Designing a minibinder against a bacterial endonuclease domain-containing protein

The target was a bacterial endonuclease domain-containing protein, possibly just one domain of it, and the binder was an 84-residue helical minibinder.

Target sequence: MTEAERVLWEHLRAGRLGGWRFRRQHPVDRFVLDFYCPAARLAVELDGAQHHTPDGRARDTERDDWLRRRHGIRMLRFDNAKLLRQPDAVLDRIRQALDPR

Starting binder sequence: MYYPLYNNRVFLNLMFLFLEEEMERQGRSAADFEEVDDVADEVNDSNADDPVEFRAALRAILRLYRKFGVSIDDFYDYLRERFR

The target's site was rich in positive charge from Arg13, Arg21, Arg23 and Arg24. Its strand backbone at Arg24 and Gln25 offered hydrogen bonds, while its Trp9, Pro27 and Val32 offered nonpolar surface. All structures and outcomes here came from computational prediction, not from experiment.

The first step made P4M in the binder's first helix, where Pro4 had no lasting contact with the target. The variant's predicted affinity was about level with the start, which remained the running best. Methionine found no steady partner either, probably explaining the tie.

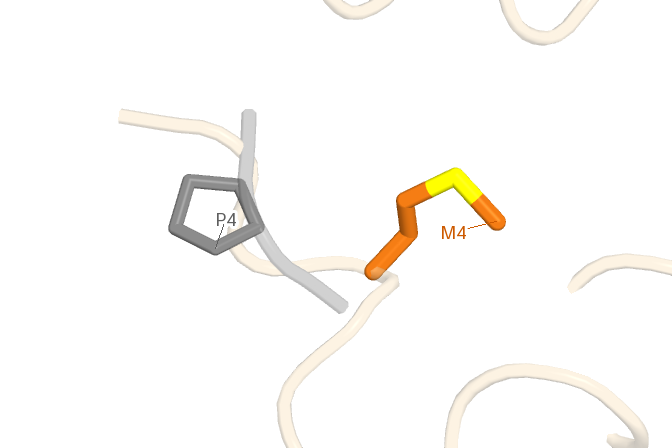
P4M, with the old binder overlaid on the new pose, the old side chain gray and the new one orange; target residues, blue in close-ups, are too distant to appear. In every panel, a dashed line is a polar contact in that particular model; the text goes by what most predictions agree on, which may be fewer bonds.

Next came D41Q/N44Y/S46W. Binder Asp41 had formed a salt bridge with target Arg21, and binder Ser46 had grazed target Arg24. Binder Asn44 had rested on target Trp9 and Arg23 and hydrogen-bonded with target Arg24. Given these mutations, predicted binding dropped, and they were discarded. The binder could not be placed reliably. Two new aromatic rings may have crowded the target strand, but no single mutation could be blamed.

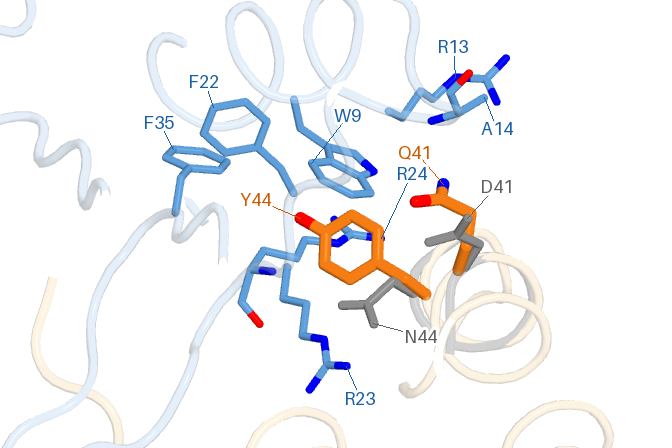
N44Y and D41Q, overlaid on the earlier pose, near target Trp9, Arg13, Arg23 and Arg24.

N44Q then changed only that third-helix asparagine, the neighbor of target Trp9, Arg23 and Arg24. It stabilized the modelled complex and became the running best. Glutamine kept the same contacts, while binder Val10 gained target Pro27 and binder Tyr6 lost target Val32. The extra methylene may have let the binder settle differently while preserving the amide's hydrogen bonding.

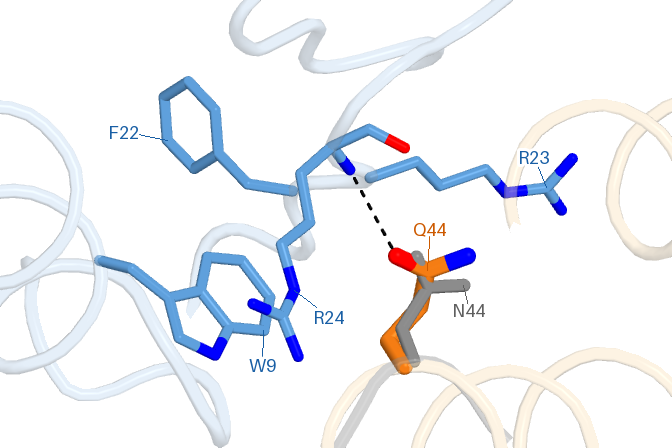
N44Q with target Trp9, Phe22, Arg23 and Arg24.

In V10A/N13Q/E34D, the valine had lain against target Pro27 and Val32, the asparagine had hydrogen-bonded to the backbone of target Arg24 and Gln25, and the glutamate had paired with target Arg21. The set was predicted to impair binding severely and was dropped. No dependable pose emerged. Lost nonpolar bulk or a displaced amide were plausible causes, as was the shorter acid.

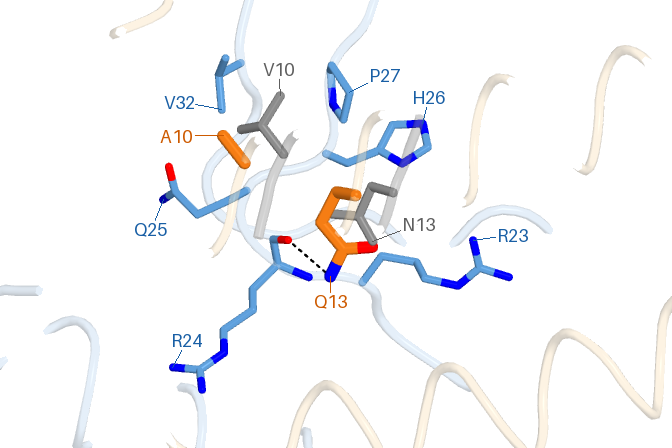
N13Q and V10A with target Arg24, Gln25, Pro27 and Val32.

E34Y altered just the binder glutamate from that set, a partner of target Arg21. Taken on its own, it appeared to disfavor predicted binding and was not kept. Tyrosine only brushed the arginine, suggesting that a neutral ring could not replace the salt bridge.

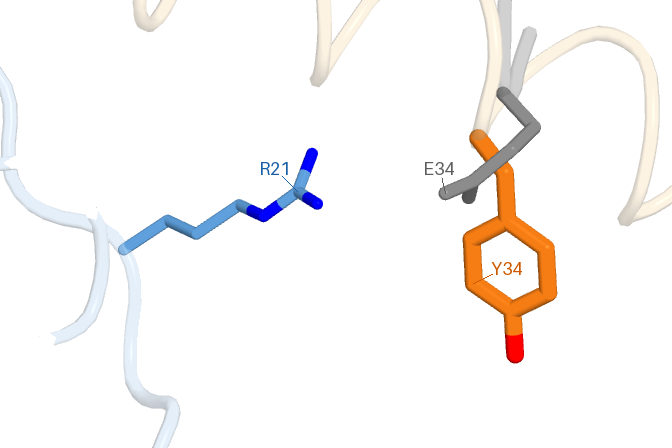
E34Y with target Arg21.

V10T/F16W/E20A changed the binder's second helix, where Val10 had touched target Pro27 and Val32. Binder Phe16 had skimmed target Arg23, and binder Glu20 had formed a salt bridge with it. With these swapped in, the design ended up a much weaker predicted binder and was set aside. Its placement was uncertain, although a hydroxyl on a nonpolar patch and a missing charge pair could both have been costly.

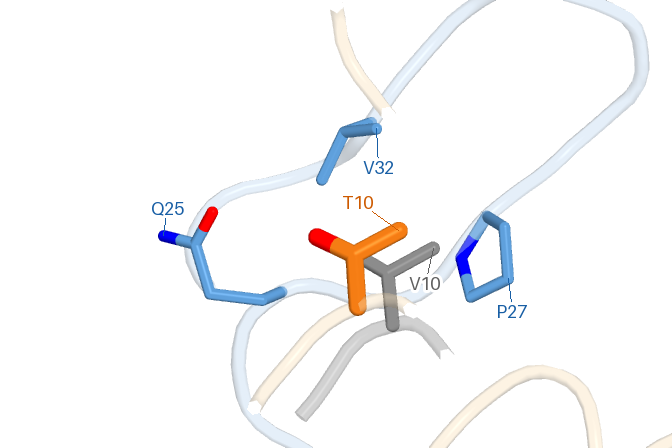
V10T with target Gln25, Pro27 and Val32.

The next step was R9M/D37E/R82Y. Binder Arg9 had leaned on target Arg24 and Gln25, bringing two positive charges together. Binder Asp37 had engaged target Arg21 and Arg23, and binder Arg82 had hydrogen-bonded to the backbone of target Asp29. The variant gained predicted affinity, and all three mutations were carried forward. Methionine kept the packing without the repulsion, glutamate kept the salt bridge to target Arg23, and tyrosine bonded to the backbone of both target Val28 and Asp29. Shedding positive charge likely suited this basic site, though the individual contributions were not separated.

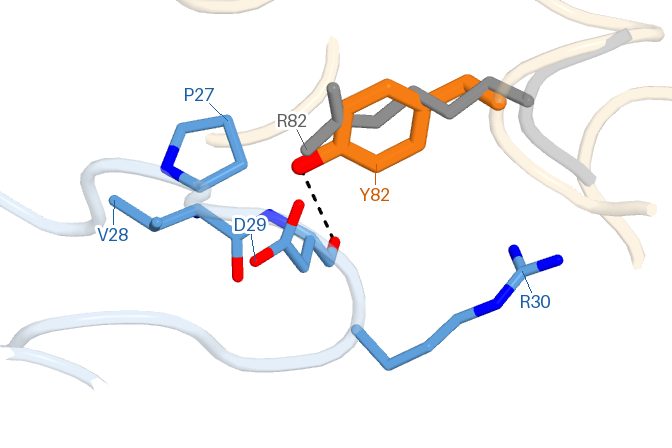
R82Y with target Pro27, Val28, Asp29 and Arg30.

N13V/E20T/Y82H replaced two binder residues that had bonded to the target backbone, Asn13 and Tyr82, along with the glutamate paired to target Arg23. Computed binding fell sharply, so the running best stood. Valine still touched target Pro27, but its side chain could not hydrogen-bond, and neither threonine nor histidine held a contact. Binder Val10 also left target Pro27. These losses probably outweighed a new salt bridge from binder Asp41 to target Arg23.

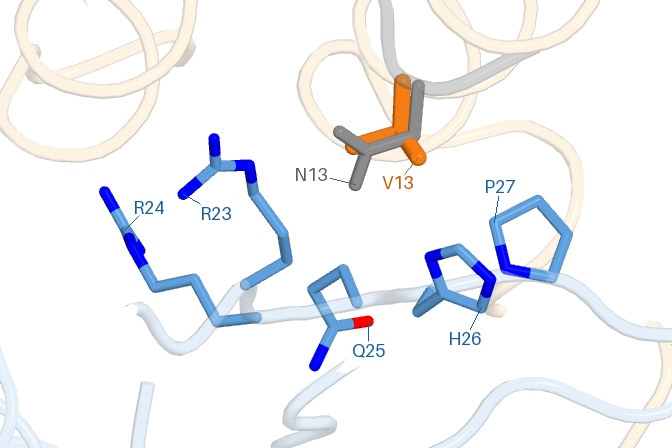
N13V with target Arg24, Gln25, His26 and Pro27.

L17T changed a second-helix leucine that had sat against target His26 and Pro27. The mutation stabilized the predicted complex and joined the running best. The smaller, more polar threonine made only glancing contact with target His26, so the contacts did not explain the gain.

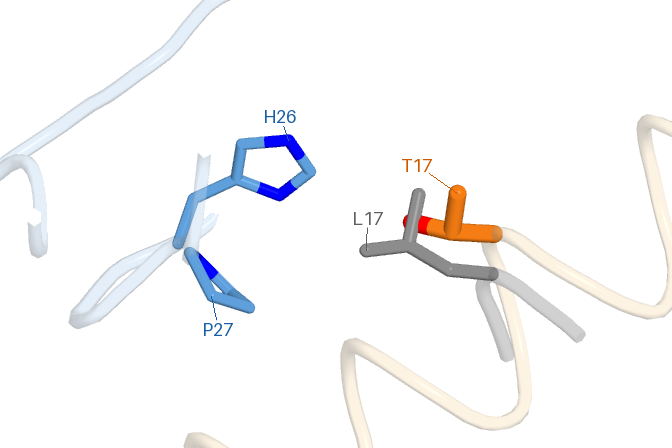
L17T with target His26 and Pro27.

V52A trimmed a fourth-helix valine with no regular partner on the target. It probably made no difference to modelled binding and was not adopted. Alanine also stayed clear of the target, as expected of a position outside the interface.

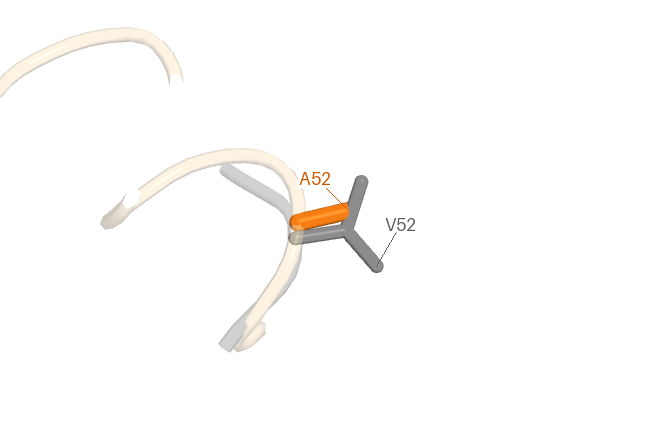
V52A, with no target residue near enough to draw.

E20R reversed the charge of binder Glu20, which had paired with target Arg23. By itself, it appeared to disfavor binding in the prediction and was rejected. The new arginine lay close to target Arg23, presumably trading attraction for repulsion. Binder Glu37 and Asp41 made new bonds to that target residue, apparently without covering the cost.

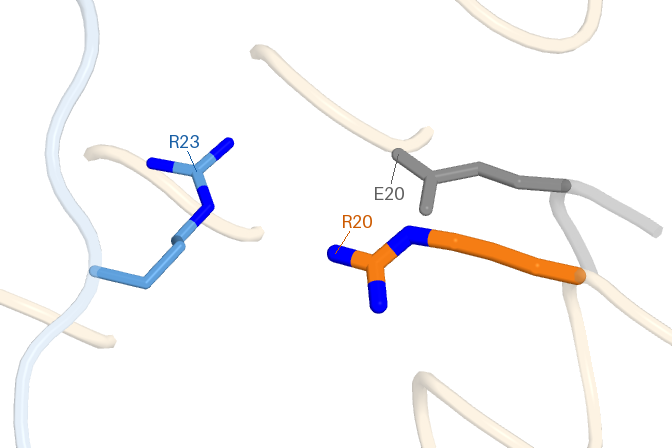
E20R with target Arg23.

F16Y/E34K/D38E followed. The phenylalanine had lightly touched target Arg23, and both acids had formed salt bridges with target Arg21. The swaps left a far weaker predicted binder, and none was retained. Tyrosine settled onto target Arg23, but the lysine and the longer acid held no contacts, and binder Glu37 lost its salt bridge too. Disruption of the acidic cluster was the likely cause.

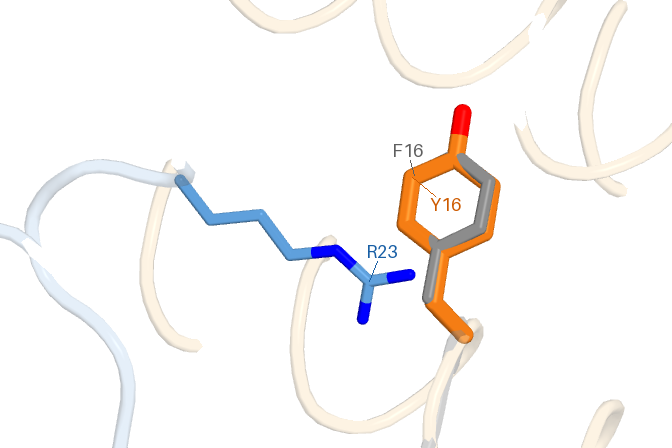
F16Y with target Arg23.

E37W/D38Q/D41E/S46D addressed the same region. Binder Glu37 had paired with target Arg23, binder Asp38 and Asp41 had paired with target Arg21, and the backbone of binder Ser46 had bonded to target Arg24. The variant showed a large loss of predicted affinity and was discarded. Tryptophan spread across target Arg21, Phe22, Arg23 and Pro38, but the other new residues made little or no contact. Added packing seemed a poor exchange for the charge pairs.

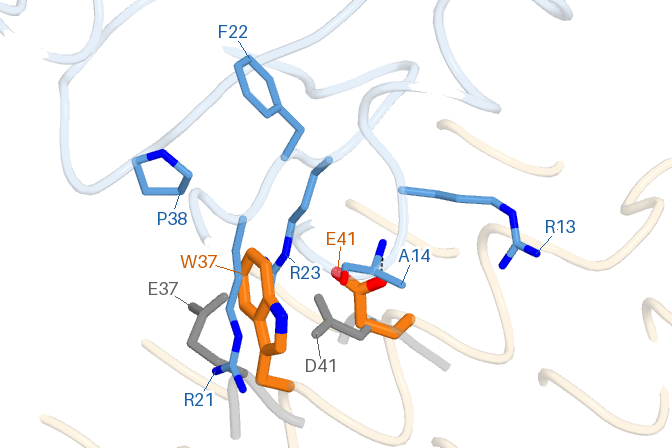
E37W and D41E with target Ala14, Arg21, Phe22, Arg23 and Pro38.

In D38W/S46D/Y82R, the original binder residues had bonded to target Arg21, Arg24 and Asp29, respectively. Modelled binding dropped steeply, leaving the running best in place. Binder positions 46 and 82 kept their hydrogen bonds, but tryptophan lay against target Arg21 without a salt bridge, and arginine lacked the tyrosine's packing on target Asp29. Either loss might have contributed.

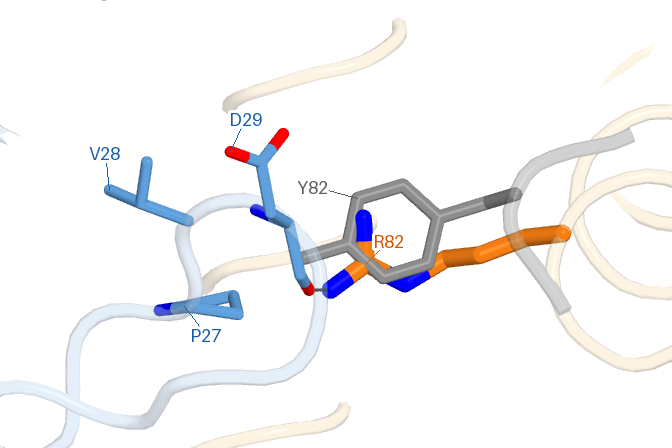
Y82R with target Pro27, Val28 and Asp29.

D41N neutralized another binder acid that had paired with target Arg21. It left the predicted stability of the complex about unchanged and was not carried forward. Asparagine still rested against the arginine. Perhaps the neighboring binder acids supplied enough negative charge without this one.

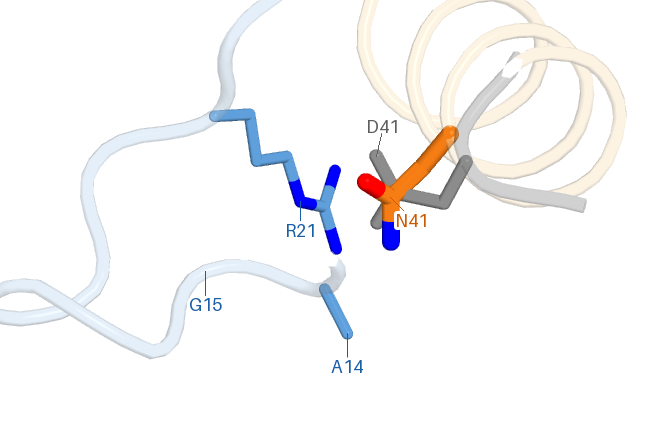
D41N with target Ala14, Gly15 and Arg21.

E20K returned to binder Glu20 and its salt bridge with target Arg23. It was predicted to impair binding and was dropped. Lysine found no steady contact, although binder Asp41 again picked up target Arg23. Together with E20R, this suggested that the position favored a negative charge over a positive one.

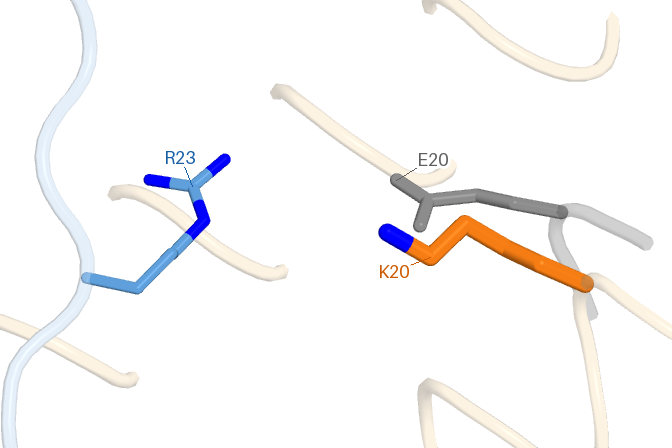
E20K with target Arg23.

P4M was then tried on the current running best, where binder Pro4 still had no lasting target contact. As a lone mutation, it now appeared to favor predicted binding and was kept. Methionine nestled against target Arg30 and Val32, and binder Met1 also reached target Arg30. The mutations accepted since its first trial may have brought this end of the binder within reach.

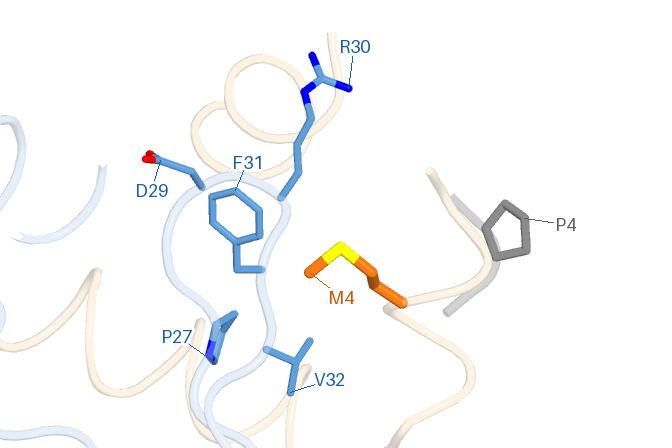
P4M, with the old binder overlaid on the new pose, near target Arg30, Phe31 and Val32.

Y6K/F16L/A48P/L58K changed binder residues without steady target contacts, apart from the phenylalanine's light touch on target Arg23. With these swapped in, the design ended up a stronger predicted binder and became the running best. Leucine grazed target Arg23, proline grazed target Arg24, and neither lysine engaged the target. The contacts offered no explanation, and no one mutation could be credited.

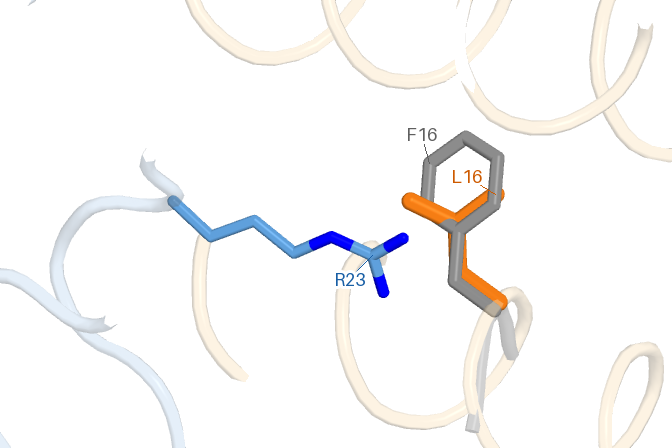
F16L with target Arg23.

That design was the best overall, with a confidently modelled interface and far better predicted binding than the start. It carried P4M/Y6K/R9M/F16L/L17T/D37E/N44Q/A48P/L58K/R82Y.

Final binder sequence: MYYMLKNNMVFLNLMLTFLEEEMERQGRSAADFEEVEDVADEVQDSNPDDPVEFRAAKRAILRLYRKFGVSIDDFYDYLREYFR

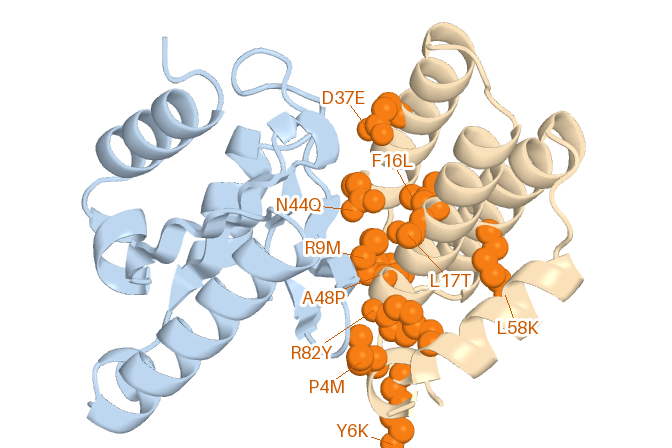
The whole final complex, with the target pale blue, the binder pale orange and side chains that differ from the start as orange spheres.

The predictions favored a binder that met the target's arginines with acids: binder Glu20 and Glu37 for target Arg23, binder Glu34 and Asp38 for target Arg21, and the untested binder Asp45 for target Arg13. Binder position 41 tolerated a neutral amide. They also favored hydrogen bonds to the target backbone from binder Asn13, Gln44 and Tyr82, and nonpolar packing from binder Met4, Met9, Val10 and Leu14 along the target surface from Arg24 to Val32, although several of these positions were never varied alone. The changes to avoid were a positive charge at binder position 20, aromatic rings in place of the acids facing target Arg21 and Arg23, and, judging from combined mutations only, disturbances of binder Val10, Asn13 or Tyr82.